Substitutions in a minibinder against the Holliday junction resolvase RuvC

The target was RuvC from Flavobacteriaceae, an enzyme that cleaves four-way DNA junctions. The site was a largely helical patch of aromatic and aliphatic side chains, interspersed with asparagines. All structures and binding outcomes here were predicted by computation, not measured.

Target sequence: MTSNKEQHKKEIILSIYPNSIGFGYAIMSNALTVLNSQVVQVRPISNTQALQRMKEIIDYYEPKIVVIEDYRGIGSRKSKRIVKMIDAISRYATKTHLATCKYSRADIRYVFSNFNAHTKYEIACVIAENISSMKHKLMKPRKTSESEKYMTGAFDAVSLGITHFYMNN

Starting binder, 75 residues: MELTPAGREVLEEMRRNPAFREAARRGSGRLFFEALRRVYPDAPQSDKDFLGLQFIAAYQEGRDPDETFDLMAAN

Predicted complex (target, then binder):
Amino acid sequence: MTSNKEQHKKEIILSIYPNSIGFGYAIMSNALTVLNSQVVQVRPISNTQALQRMKEIIDYYEPKIVVIEDYRGIGSRKSKRIVKMIDAISRYATKTHLATCKYSRADIRYVFSNFNAHTKYEIACVIAENISSMKHKLMKPRKTSESEKYMTGAFDAVSLGITHFYMNN
Amino acid sequence: MELTPAGREVLEEMRRNPAFREAARRGSGRLFFEALRRVYPDAPQSDKDFLGLQFIAAYQEGRDPDETFDLMAAN
């Protein structure tokens, strides 16, 4: 469906950030508005099951654009399973005529360097402090290795969405 | 979150500043942050975060620079 300024309809995006336990996602209408953001855990990990969960999210929210990671960018090293997941998302979007935009980890770091935020935790802090619906999702890590298990995927997905809004007018 | 008094003054002056107006007209975060670094070099991080994120969100909805800055000021 076409969106134009005369109708004043807001287009929503879906950011999807695959990781070792499943994926984080965010539904956003602009850089400060997160309609929903969650971490989907898939146990045992399976791209088939993760993709099915993603399809359900797409069906429910009907986003105009899917935003995903560009794993070929500088600073990205992803497992083979995650690369296959990202490729499967791209193929699904193409098959269903859903627009996609891709940004690398370097793109995210570039955008958030403007906020003097360089680590995933620092980026999550910027998001939590400025987007009230995300504030309760920020939890201090008990151990460094555990920081990515607590809603970190949700913040990764929001950071990807903010990167999209920054890069695409 | 709220801007400091200095941050509020910077926001009020943006609509008269050609560099900020060009950033708004083009919807360019790069131009916005370049102008912000020049105009407000000692910005506290909270002001920088607020102004930057507000701009990115407001440019999406503002039809011209004045509306963009009105949207930023409203929040």
């Amino acid at each position: 469906m076409t969106s134009n300024k005369e109708q004043h309809k807001k287009e929503i995006i879906l950011s999807i950030y695959p990781n070792s336990i499943g994926f984080g996602y965010a539904i956003m209408s602009n850089a400060l508005t997160v309609l929903n953001s969650q971490v989907v855990q898939v146990r045992p990990i399976s791209n088939t099951q993760a993709l099915q969960r993603m399809k359900e999210i797409i069906d429910y929210y009907e986003p105009k654009i899917v935003v995903i990671e560009d794993y070929r960018g500088i600073g990205s090293r992803k497992s083979k399973r995650i690369v296959k997941m990202i490729d499967a998302i791209s193929r699904y979007a193409t098959k269903t005529h859903l627009a996609t935009c891709k940004y690398s980890r370097a793109d995210i770091r570039y955008v958030f360097s403007n906020f003097n935020a360089h680590t995933k935790y620092e980026i999550a802090c910027v998001i939590a402090e400025n987007i009230s619906s995300m504030k309760h999702k920020l939890m201090k890590p008990r151990k460094t290795s555990e920081s990515e298990k607590y809603m970190t995927g949700a913040f990764d997905a929001v950071s990807l969405g903010i990167t999209h809004f920054y890069m695409n007018n | 979150m709220e801007l400091t008094p200095a941050g509020r003054e910077v926001l009020e002056e943006m609509r008269r500043n050609p560099a900020f107006r060009e950033a708004a007209r083009r919807g360019s975060g790069r131009l916005f942050f370049e102008a912000l670094r020049r105009v407000y070099p000692d910005a506290p991080q909270s002001d920088k975060d607020f102004l930057g994120l507000q701009f990115i969100a407001a440019y999406q909805e503002g039809r011209d620079p004045d509306e963009t800055f009105d949207l930023m000021a409203a929040n």

From the binder's third helix, Phe33 rested against target Asn114, Phe115 and Tyr166. From its fourth, Leu53 met target Leu32, Phe115, Asn130 and Ile162, while Ile56 met target Ala31, Phe165 and Tyr166. Each variant was made from, and compared with, the best design at that point, called the parent.

In the first variant, F33W sharply lowered predicted binding. Binder Phe33 had lain against target Asn114, Phe115 and Tyr166, but with tryptophan the binder could not be placed reliably. Tryptophan is also aromatic, so its larger double ring may have been a poor fit for the space.

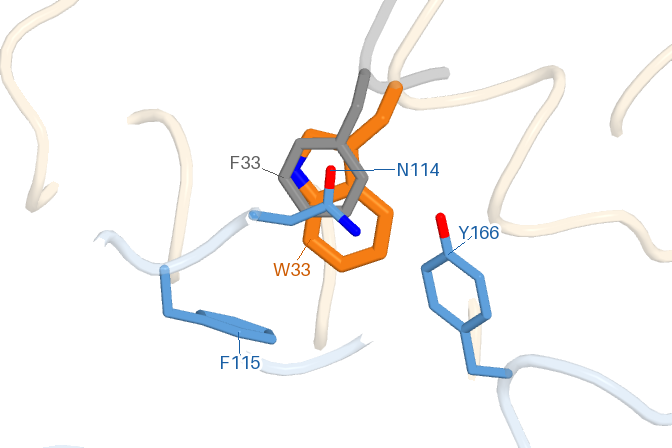
F33W, with the old side chain in gray, the new one in orange, and target Asn114, Phe115 and Tyr166 in blue. The close-ups each come from a single predicted structure, whose polar contacts are dashed; the text counts only contacts that most of the models share.

Had F33S been adopted, the target would have been held far more weakly, according to the prediction. No dependable binding arrangement emerged. Serine is small and polar, and probably could not cover the target's Phe115 and Tyr166 rings as phenylalanine had.

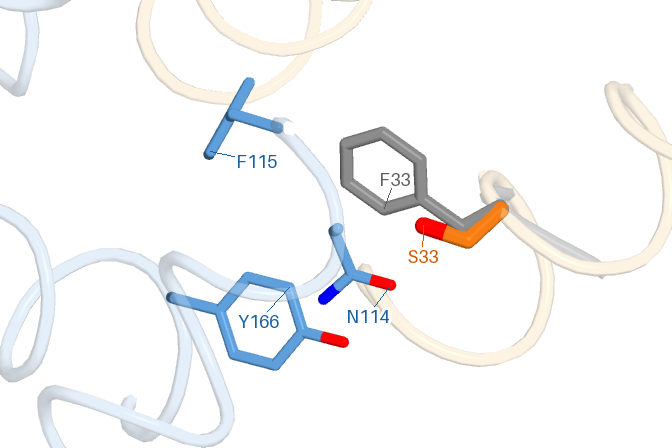
F33S laid onto the parent's pose, beside target Asn114, Phe115 and Tyr166.

When G29L+F33V was assessed, the modelled binder fell far short of the parent. Gly29, in the binder's third helix, had only grazed target Tyr166, and the variant's position on the target was uncertain. Valine is hydrophobic but lacks the reach and flat face of phenylalanine, although the added leucine could also have contributed.

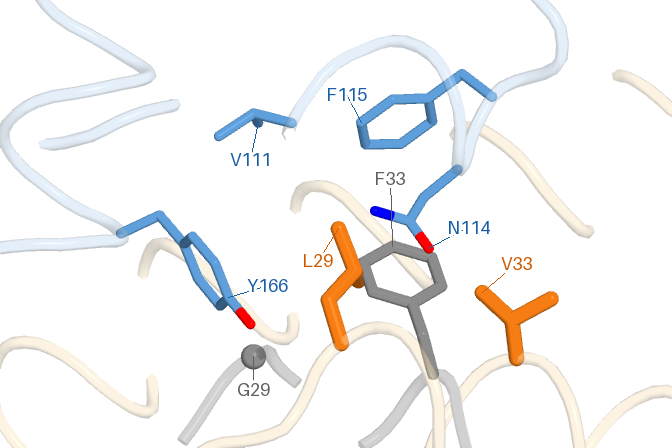
G29L+F33V with target Val111, Asn114, Phe115 and Tyr166.

Here G29L+R30L greatly reduced computed binding. Binder Leu29 lay against target Asn114 and Tyr166 and made a backbone hydrogen bond to the latter, as Arg30 had, while Leu30 only brushed target Asn114. Other contacts appeared, but binder Phe33 left target Tyr166, and binder Gln45 and Glu61 lost hydrogen bonds. The new contacts seemed to come at the price of disturbing existing ones.

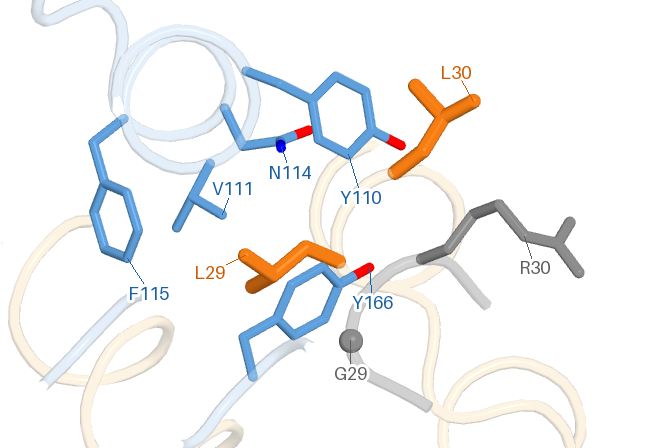
G29L+R30L with target Tyr110, Val111, Asn114, Phe115 and Tyr166.

With F33S+L53R, the target was expected to be held much more weakly, and the complex could not be modelled with confidence. F33S had already been very costly alone, so the arginine's share was unknown. It did put a long, charged side chain where binder Leu53 had met nonpolar target Leu32, Phe115 and Ile162, a plausible further penalty.

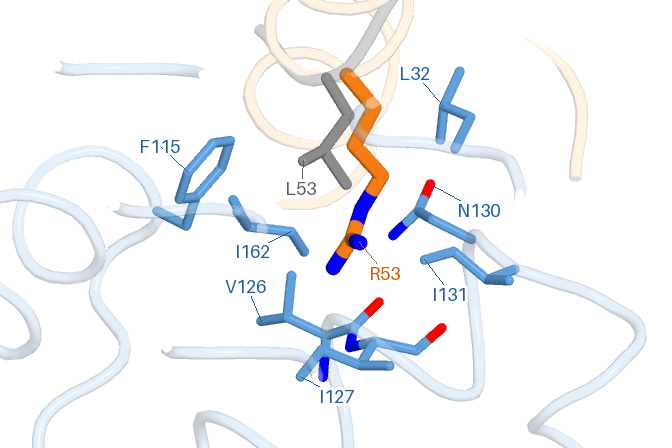
L53R laid onto the parent's pose, among target residues including Leu32, Phe115, Asn130 and Ile162.

On assessment, D49N outperformed the parent in the prediction. This position in the binder's fourth helix leaned on target Phe115 both before and after, so the contacts did not explain the gain. Asparagine keeps roughly the shape of aspartate without its charge, and may have been easier to shield from water beside an aromatic ring. D49N was carried forward in the new parent.

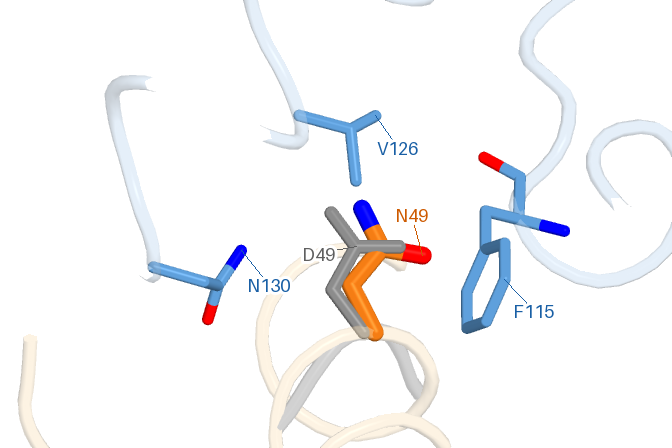
D49N with target Phe115, Val126 and Asn130.

Here G29S+F33Y lowered predicted binding steeply. Binder Ser29 settled against target Tyr166 and hydrogen-bonded to Asn169, but binder Tyr33 kept only target Asn114, giving up Phe115 and Tyr166. Binder Met1, Arg30 and Leu53 also lost contacts. Tyrosine's extra hydroxyl may have displaced the ring from its aromatic neighbours, though the two substitutions were not separated.

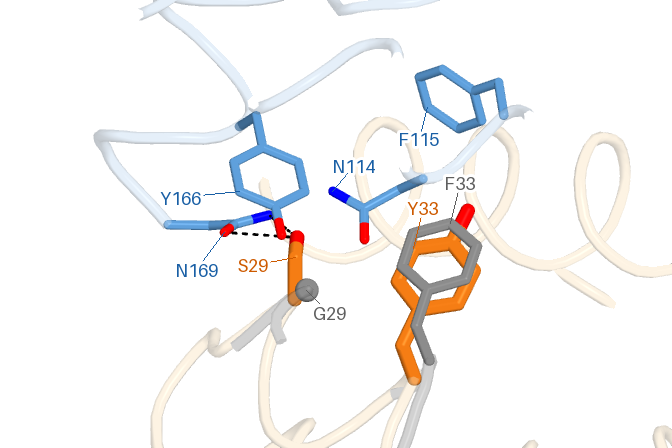
G29S+F33Y with target Asn114, Phe115, Tyr166 and Asn169.

Had R26H+Q45E been kept, the computed hold on the target would have been weaker. Position 26, in the binder's second helix, skimmed target Asn169 either way. In the fourth helix, Glu45 stayed against target Asn116 but hydrogen-bonded to it instead of to the backbone of target Phe115, and binder Met1 left target Glu129. Glutamate lacks glutamine's hydrogen-bond donor, which might explain the switch, but a part for R26H could not be excluded.

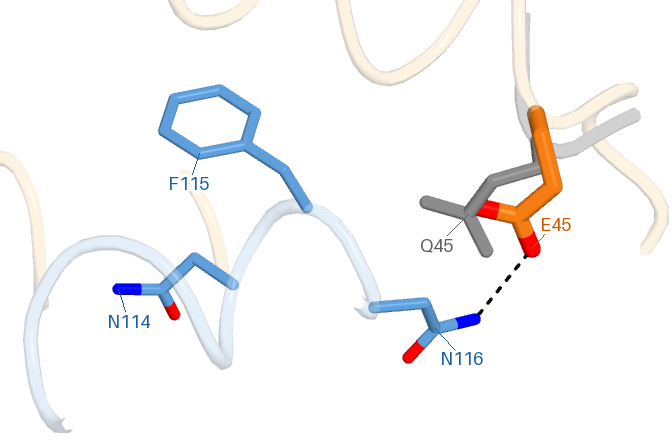
Q45E with target Asn114, Phe115 and Asn116.

Assessed together, F33Y+A57R left the binder far behind the parent in predicted binding, with no trustworthy placement. Tyrosine again added a hydroxyl near the target's aromatic rings. Arginine was much bulkier than Ala57, which had nestled from the binder's fourth helix against target Asn30 and Leu32. Either change could have spoiled the fit.

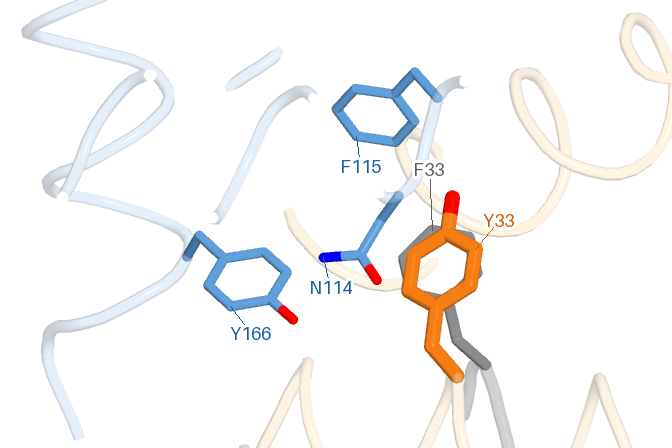
F33Y with target Asn114, Phe115 and Tyr166.

Here L53D caused a large fall in modelled binding. Binder Leu53 had spanned target Leu32, Phe115, Asn130 and Ile162, whereas the aspartate variant found no convincing position. A short carboxylate would cover less of that mostly nonpolar surface and be costly to bury, which was the likely reason.

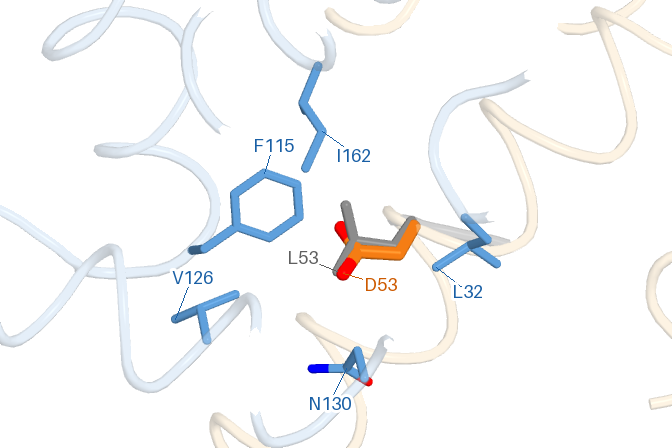
L53D laid onto the parent's pose, with target Leu32, Phe115, Val126, Asn130 and Ile162.

With E61G, the target was predicted to be held about equally tightly. Glu61, in a binder loop, had hydrogen-bonded to target Asn30, and glycine made no lasting contact. That bond apparently contributed little, as often happens where water can replace either partner. The parent was retained.

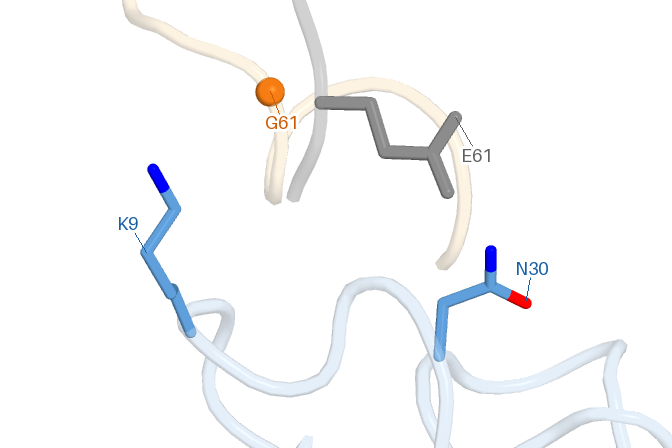
E61G with target Lys9 and Asn30.

When I56V+E61A was assessed, the computed binder underperformed the parent by a wide margin. Binder Val56 still touched target Ala31, Phe165 and Tyr166, but Ala61 lost the bond to target Asn30, and binder Leu53 lost target Ile162. Since glycine had been tolerated at position 61, suspicion fell on valine, which is a carbon smaller than isoleucine and may have fitted more loosely. I56V was not tested alone, however.

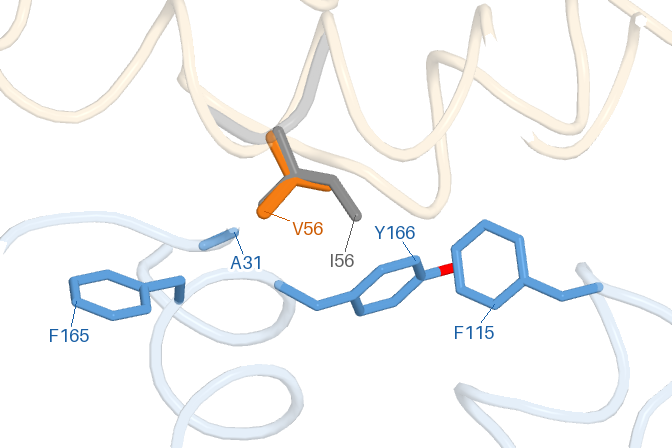
I56V with target Ala31, Phe115, Phe165 and Tyr166.

Here G27T kept predicted binding roughly steady. In a binder loop, Gly27 had just reached target Asn169, and threonine had no regular partner. Binder Gly29 and Arg30 picked up contacts with target Asn169, and Arg30 traded its hydrogen bond to target Tyr166 for packing. Meanwhile binder Phe33 lost target Tyr166 and binder Leu53 lost target Ile162. Gains and losses may have cancelled, and the substitution was not kept.

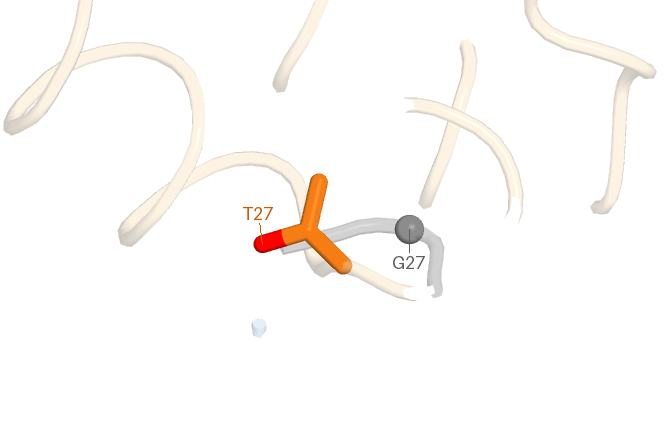
G27T with the parent laid onto the variant's pose and no target residue close enough to draw.

Had L53K+I56M been adopted, the expected hold on the target would have been far weaker. The predicted complex was too uncertain to give new contacts. Binder Leu53 and Ile56 had together covered a nonpolar stretch from target Ala31 and Leu32 across to Phe115 and Tyr166. Lysine brought charge there, and methionine replaced a branched side chain with a flexible one; either or both may have been responsible.

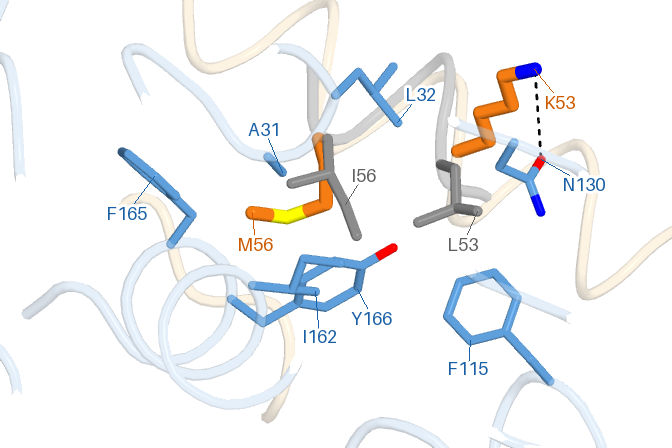
L53K+I56M with target Ala31, Leu32, Phe115, Asn130, Ile162, Phe165 and Tyr166.

On assessment, R63P underperformed the parent in the prediction. Neither residue at this binder loop position touched the target consistently, and the only loss was between binder Met1 and target Glu129. Local contacts did not explain the result, though proline may have constrained the loop unfavorably.

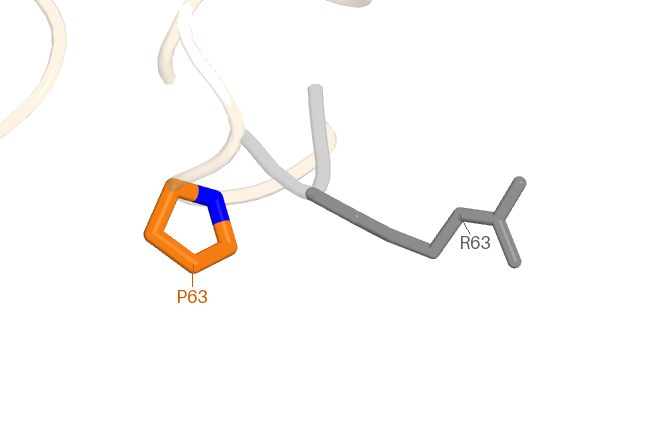
R63P with the parent laid onto the variant's pose and no target residue near enough to show.

Here Q60L lowered computed binding. In the parent, loop residue Gln60 had rested on target Phe165 and hydrogen-bonded to its backbone and to target Asn169. Leucine kept none of these contacts, and binder Glu61 lost its bond to target Asn30. The likely cost was giving up the amide's interactions with nothing gained in return.

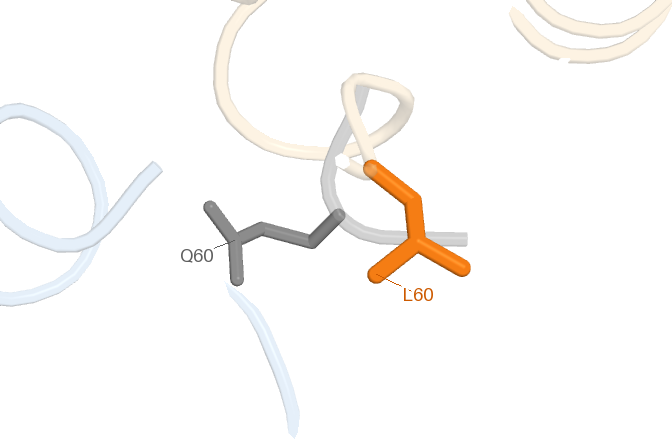
Q60L with the parent laid onto the variant's pose and no target residue within drawing range.

With Q45R, the target was expected to be held more weakly. Binder Arg45 formed a salt bridge with target Glu129, but gave up glutamine's hydrogen bond to the target Phe115 backbone and its contact with target Asn116. The charge pair apparently did not repay the loss, and the Q45E variant had lost the same backbone bond.

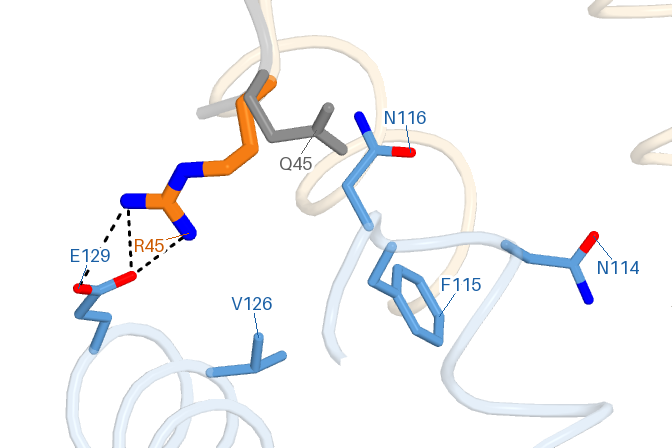
Q45R with target Asn114, Phe115, Asn116, Val126 and Glu129.

Assessed together, Q54M+Q60V outperformed the parent in predicted binding. In the binder's fourth helix, Met54 lay against target Leu32 as glutamine had, while Val60 shed the same contacts as Leu60, and Glu61 again lost target Asn30. This time binder Met1 gained target Asn130, binder Arg37 hydrogen-bonded to target Asn114, and binder Asn49 bonded to the target Phe115 backbone. These gains and a more hydrophobic partner for target Leu32 may have outweighed the losses, but neither substitution was isolated. Both were carried forward.

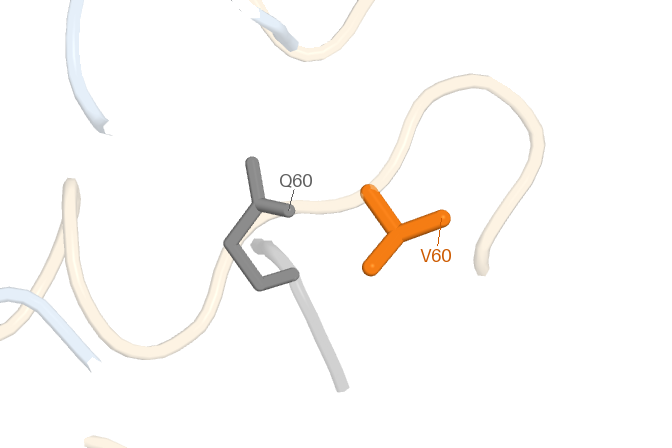
Q60V with the parent laid onto the variant's pose and no target residue close enough to draw.

The best design overall was D49N+Q54M+Q60V. Its predicted binding was far better than that of the start, and its interface was modelled with confidence.

Final binder: MELTPAGREVLEEMRRNPAFREAARRGSGRLFFEALRRVYPDAPQSDKNFLGLMFIAAYVEGRDPDETFDLMAAN

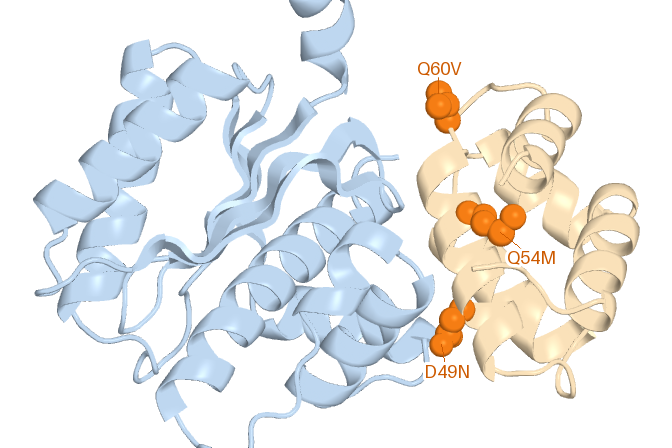
The whole final complex, with the target in pale blue, the binder in pale orange and the side chains that differ from the start as orange spheres.

Taken together, the predictions favored a closely fitted hydrophobic centre: binder Phe33 against target Phe115 and Tyr166, binder Leu53 among target Leu32, Phe115 and Ile162, and binder Ile56 against target Ala31, Phe165 and Tyr166. Every variant that altered one of these three fared far worse, although Ile56 was changed only alongside another position.

Around that centre, they favored neutral amides at binder positions 45 and 49, near target Phe115 and Asn116, and the pairing of binder Met54, on target Leu32, with binder Val60. The binder's loop positions 27 and 61 each tolerated a lone substitution. The changes to avoid in the binder were a larger, smaller or more polar side chain at 33, charge at 45, 49 or 53, leucines at 29 and 30 together, leucine at 60 and proline at 63.